Researcher: How does a nanobody grip a site where aromatic and aliphatic side chains lie among charged ones, which are costly to bury without a partner? The target is a PilZ domain-containing protein from an Acidobacteriota bacterium.

Target: MVTPFFDDAKDSAGRILPRHIFEARIGIRLQRGRQRLTLHGWTRDFSESGLGAFVAEALVLGELVTLEVPLPNCDKQVIPAKIARVLGTECGFQFTALSAEQRTRIRAALKAHPVIPYHSKGQ

Starting nanobody: QVQLVETGGGSVQAGDSLTLSCAASERNPDDRIAGWYRQVPGKEREPVAALFEIRGTTNYADSVEGRFTISRDNAKNTMYLRMSSLKPEDTAVYYCAAFIRSSGSRARSYWGQGTQVTVSS

Modeller: It has to cover the greasy surfaces while satisfying nearby polar groups. Every structure and outcome here is a computed estimate, and none has been measured. Numbering is sequential along each chain, not by an antibody scheme. The incumbent is the best design so far, initially the starting nanobody.

Researcher: Take binder substitutions I54W and A107Y. I54, in CDR2, grazes target I21, E23 and R44; A107, in CDR3, rests on target E90. Would the complex be more or less stable?

Modeller: Less stable, by prediction. No reliable pose emerges, so crowding by either large ring is only a guess.

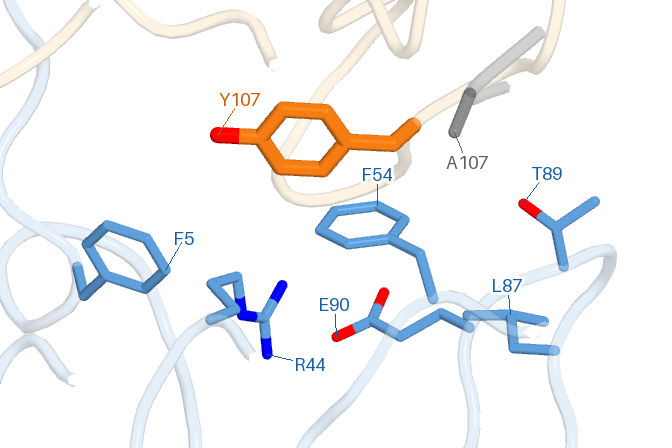
A107Y near target R44, F54 and E90, with the old side chain gray, the new one orange and target residues blue. The close-ups each come from a single predicted structure, whose polar contacts are dashed; a bond that most other predictions lack is treated as absent in the text.

Researcher: In CDR3, F99 lies against target F54, A56 and T89, while R101 forms a salt bridge with target E90 near the like-charged R44. Would F99S with R101D help engagement?

Modeller: No, it should hinder it. The pose shifts: S99 keeps target F54 and hydrogen-bonds to E90, while D101 hardly reaches the target. Losing the ring's coverage, the salt bridge or both could explain it.

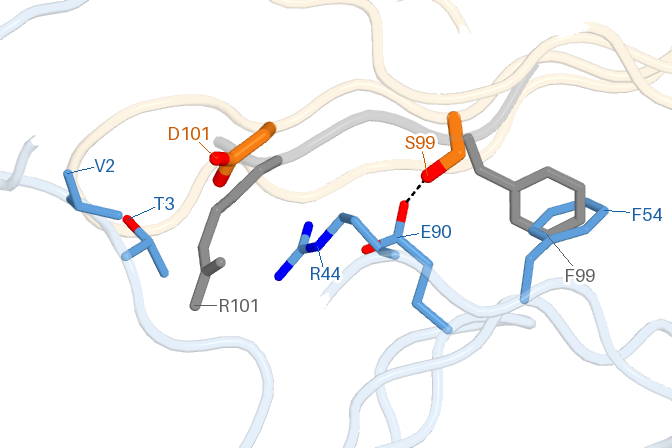
F99S and R101D near target R44, F54 and E90, with the old binder laid onto the new pose.

Researcher: CDR2's N59 sits against target A24 and W42. If the incumbent acquires N59Y, plus I54A at that lightly touching position, which way would binding move?

Modeller: Sharply downward, most likely. The model finds no convincing pose. Tyrosine may be too bulky there, but I54A could also contribute.

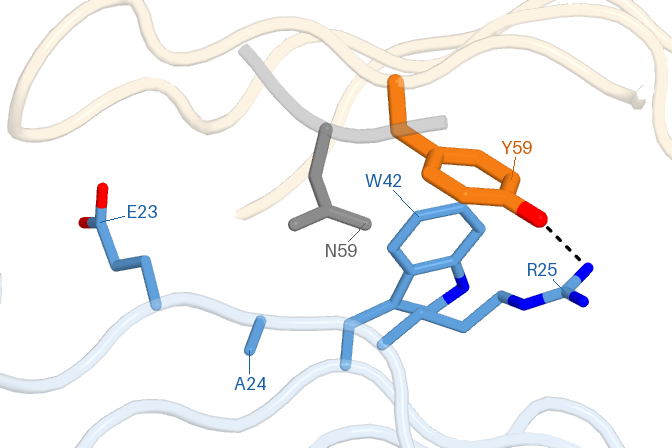
N59Y beside target A24, R25 and W42.

Researcher: R55 in CDR2 contacts target I21, E23 and P114, and R106 in CDR3 leans on target L87. Should R55G with R106Y bind worse than the incumbent?

Modeller: Yes, it is predicted to be worse, with no dependable pose. Glycine offers target E23 no side chain and may loosen the loop, though the substitutions cannot be separated.

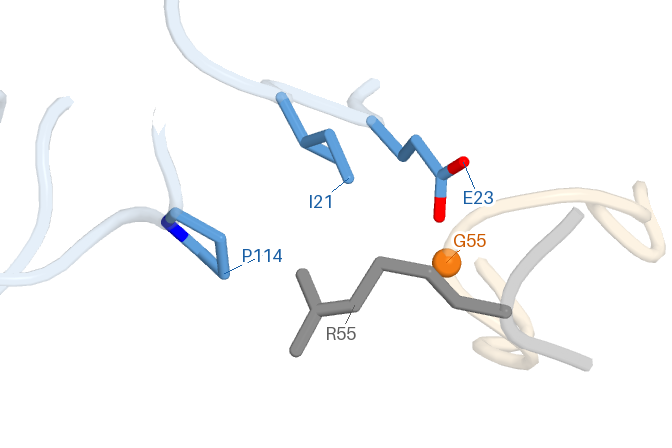
R55G beside target I21, E23 and P114.

Researcher: R101S replaces the arginine paired with target E90, and S105N alters a CDR3 residue brushing target L87. Would this variant be preferred?

Modeller: No, the incumbent is expected to bind better. The placement is uncertain, leaving no contacts to explain why.

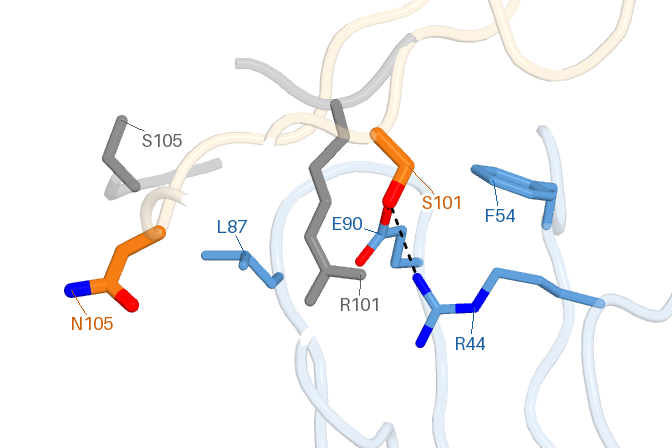
R101S and S105N near target R44, L87 and E90.

Researcher: I33, in CDR1, touches target W42 and F54; I100, in CDR3, has no consistent contact. With I33V and I100V, is the complex more or less stable?

Modeller: More stable in the prediction, so this becomes the incumbent. V33 retains both aromatic partners and V100 skims target F54. Binder S102 now lies against target L87, hydrogen-bonds to its backbone, and uses its own backbone to bond with E90. Binder R101 and A107 lose their salt bridge and packing, respectively, with E90. The smaller side chains may let CDR3 settle differently.

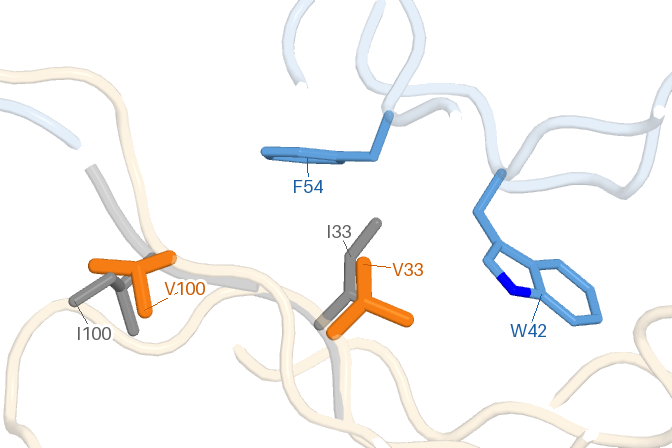
I33V and I100V beside target W42 and F54.

Researcher: Binder R55 now touches target I21 and forms a salt bridge with E23, to which CDR2's T57 hydrogen-bonds. Would R55T with T57S help?

Modeller: Yes, it should help, and both carry forward. T55 nestles against target E23 and hydrogen-bonds to it, while S57 preserves the neighbouring bond. Short hydroxyl side chains may secure this carboxylate with less loss of flexibility than arginine.

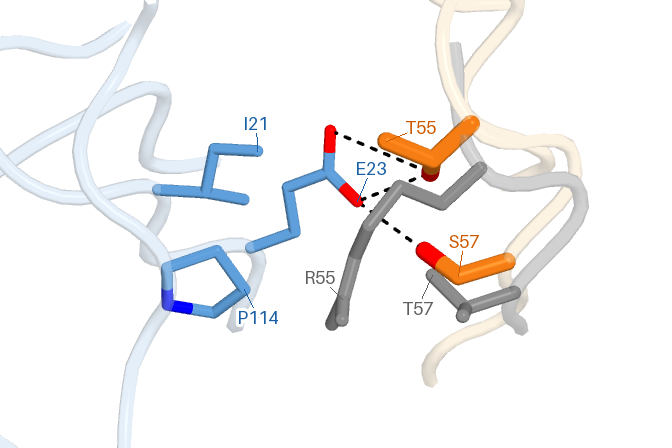
R55T and T57S near target I21 and E23.

Researcher: CDR2's F52 covers target E23 and W42, while binder A107 now only skims target G88 and T89. Where would F52Y with A107R move binding?

Modeller: Probably nowhere, so the incumbent stays. Y52 hydrogen-bonds to the backbone of target A24 and T43 and packs against E23 and T43, but gives up W42. These changes may cancel. R107 finds no lasting partner.

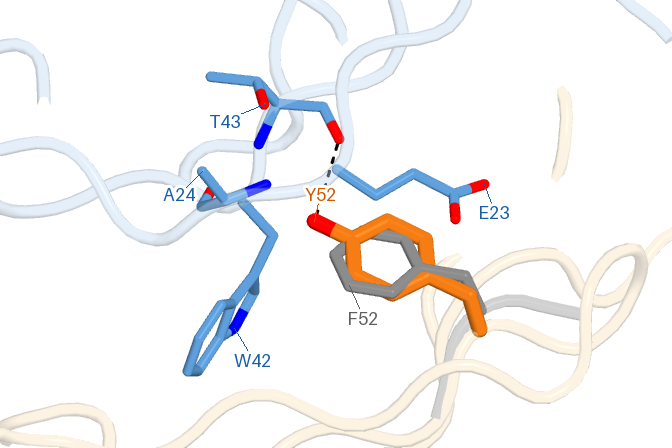
F52Y among target E23, A24, W42 and T43.

Researcher: Besides touching target A24 and W42, binder N59 now hydrogen-bonds to the R25 backbone. G104, in CDR3, grazes target L87. Should N59S with G104I bind worse?

Modeller: No, the prediction is about level, and neither is kept. S59 loses the packing but keeps the backbone bond, which may suffice here. I104 only brushes target R85 and L87.

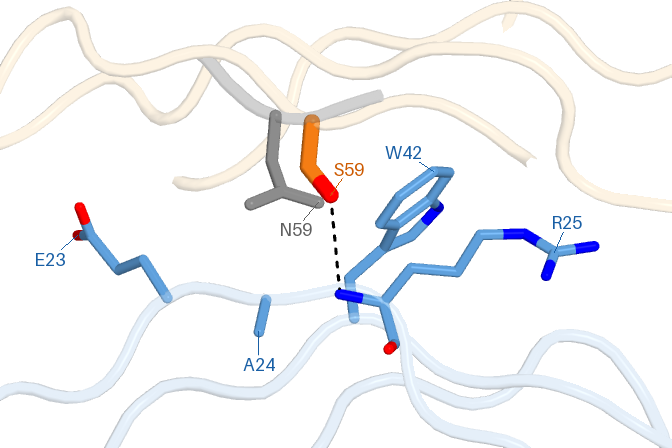
N59S beside target A24, R25 and W42.

Researcher: Would F52N with S102K be preferred? It replaces the ring on target E23 and W42, and the serine bonded to target L87 and E90.

Modeller: No, the incumbent is predicted to bind far better. The variant has no credible pose. Stripping aromatic cover from target W42 or forcing lysine into a serine's place could each be costly.

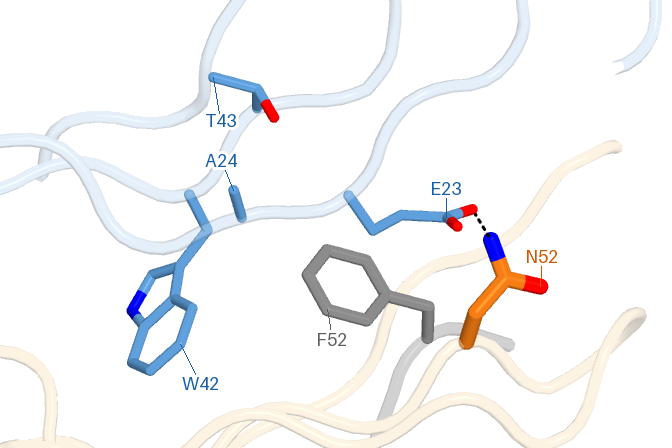
F52N among target E23, A24, W42 and T43.

Researcher: N59D changes the asparagine at the target's R25 backbone, and S102V changes that same serine. More or less stable?

Modeller: Less stable, as modelled. D59 keeps a backbone bond but loses its packing, and binder P47's hydrogen bond and A61's contact with target R25 disappear. V102, lacking a hydroxyl, makes no steady contact. Binder R101 regains its salt bridge to target E90, apparently without compensating.

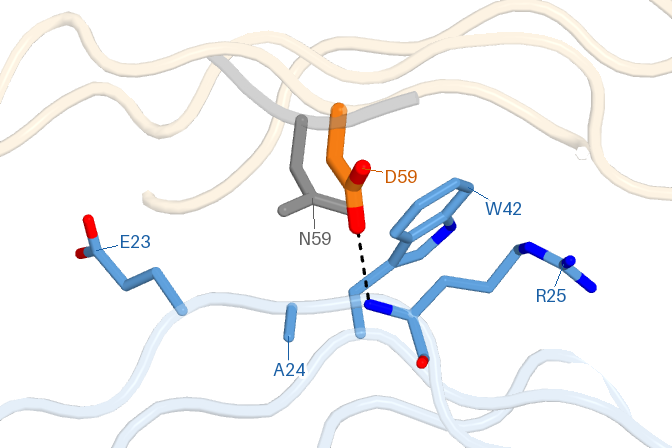
N59D beside target A24, R25 and W42.

Researcher: N59G removes that asparagine's side chain, and S109D changes a CDR3 residue just reaching target T89. Would that help engagement?

Modeller: No, it should hinder it. G59 barely meets target W42 and loses the R25 bond, while D109 remains peripheral. The missing bond and packing are the likelier cause, though the added charge may matter.

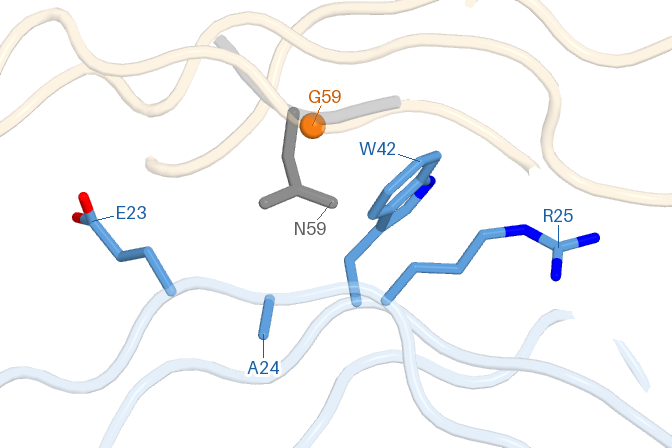
N59G beside target A24, R25 and W42.

Researcher: And with N59Q and S109Y, at those same sites by target R25 and T89, which way would binding go?

Modeller: Steeply downward, most likely, with no trustworthy pose. Glutamine retains the amide but extends it. Together with the N59Y variant, this suggests limited room, although both carry another substitution.

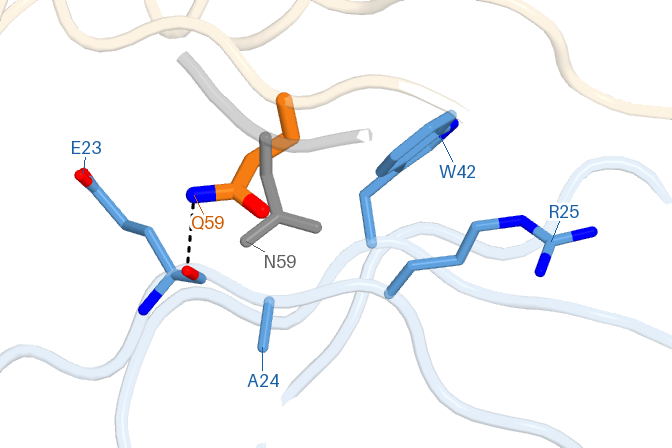
N59Q beside target A24, R25 and W42.

Researcher: In CDR3, A107 lightly touches target G88 and T89, and R108 grazes T89. Should A107T with R108L bind worse?

Modeller: No, it should bind better, and it becomes the incumbent. T107 packs against target F54 and E90, hydrogen-bonds to E90, and bonds through its backbone to T89. Binder R106 gains target L87, while S102 gives up its L87 packing and E90 bond. L108 stays marginal, so the contacts point to threonine, compact and both polar and greasy, without isolating it.

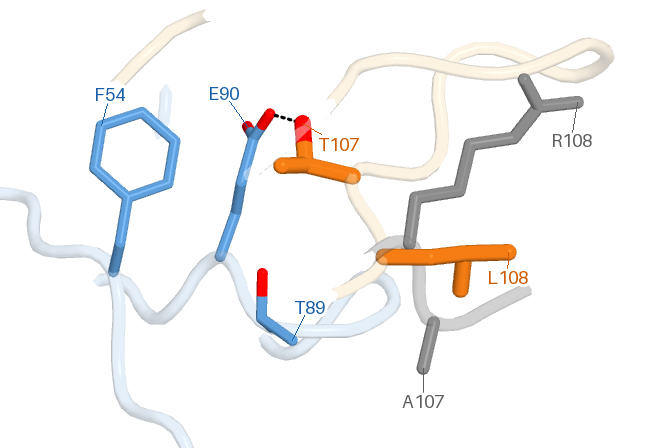
A107T and R108L near target F54, T89 and E90, with the old binder laid onto the new pose.

Researcher: Binder F99 still spans target F54, A56 and T89, and L108 skims T89. Would F99L with L108T be preferred?

Modeller: No, the predictions favor the incumbent. L99 reaches only target F54, and T108 stays peripheral. Binder R106 loses target L87, and T107 loses F54 and its backbone-to-backbone bond with T89. As the F99S variant also suggests, the full ring may be needed to support this loop.

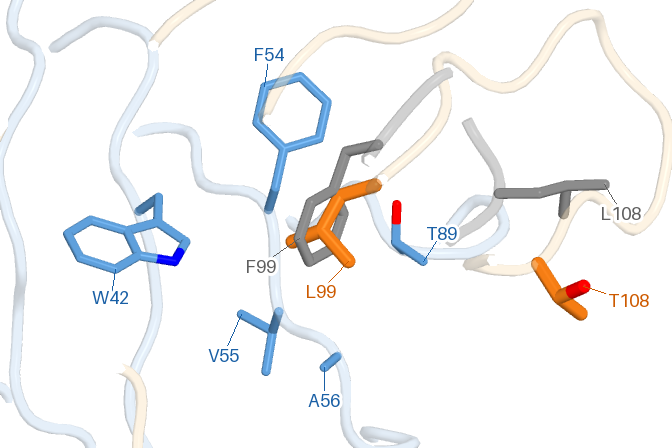
F99L and L108T near target F54, A56 and T89.

Researcher: CDR1's R32 rests on target F54, close to the like-charged R44. With R32E, plus L108E beside target T89, is the complex more or less stable?

Modeller: About equally stable by prediction, so neither is kept. E32 retains target F54 and removes the repulsion, while E108 hardly touches. Binder T107 gains hydrogen bonds to target L87 and T89 but loses its bond to E90, perhaps an even trade.

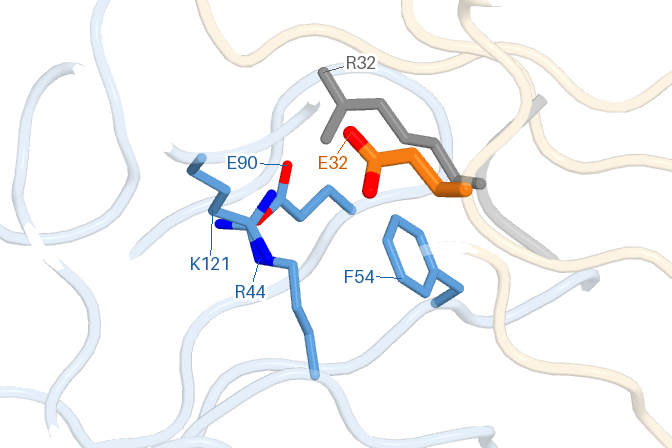
R32E near target R44, F54 and E90.

Researcher: Which design is best overall?

Modeller: The one carrying I33V, I100V, R55T, T57S, A107T and R108L. It has a confidently modelled interface and is predicted to bind far better than the start.

Final nanobody: QVQLVETGGGSVQAGDSLTLSCAASERNPDDRVAGWYRQVPGKEREPVAALFEITGSTNYADSVEGRFTISRDNAKNTMYLRMSSLKPEDTAVYYCAAFVRSSGSRTLSYWGQGTQVTVSS

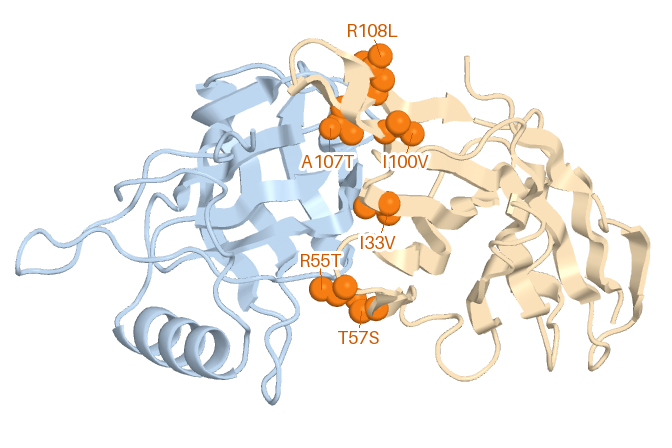
The whole final complex, with the target pale blue, the binder pale orange and side chains differing from the start as orange spheres.

Researcher: What does this target want from a binder?

Modeller: The predictions favor nonpolar cover for target W42 and F54, from binder V33, A50 and rings at 52 and 99. Binder framework residues contribute too, with Y37 hydrogen-bonding to target W42 and P47 to R25, though neither is varied here. On the polar side, they favor short hydroxyl side chains at binder 55 and 57 for target E23, asparagine or serine at 59 for the R25 backbone, serine at 102, and threonine at 107 against target F54, T89 and E90.

They disfavor variants that shrink those rings, put glycine at binder 55 or 59, or place something longer or acidic at 59. Since substitutions come in pairs, these single-position preferences are inferences. Overall, close packing with short hydrogen-bonding side chains fares better in the models than preserving every salt bridge.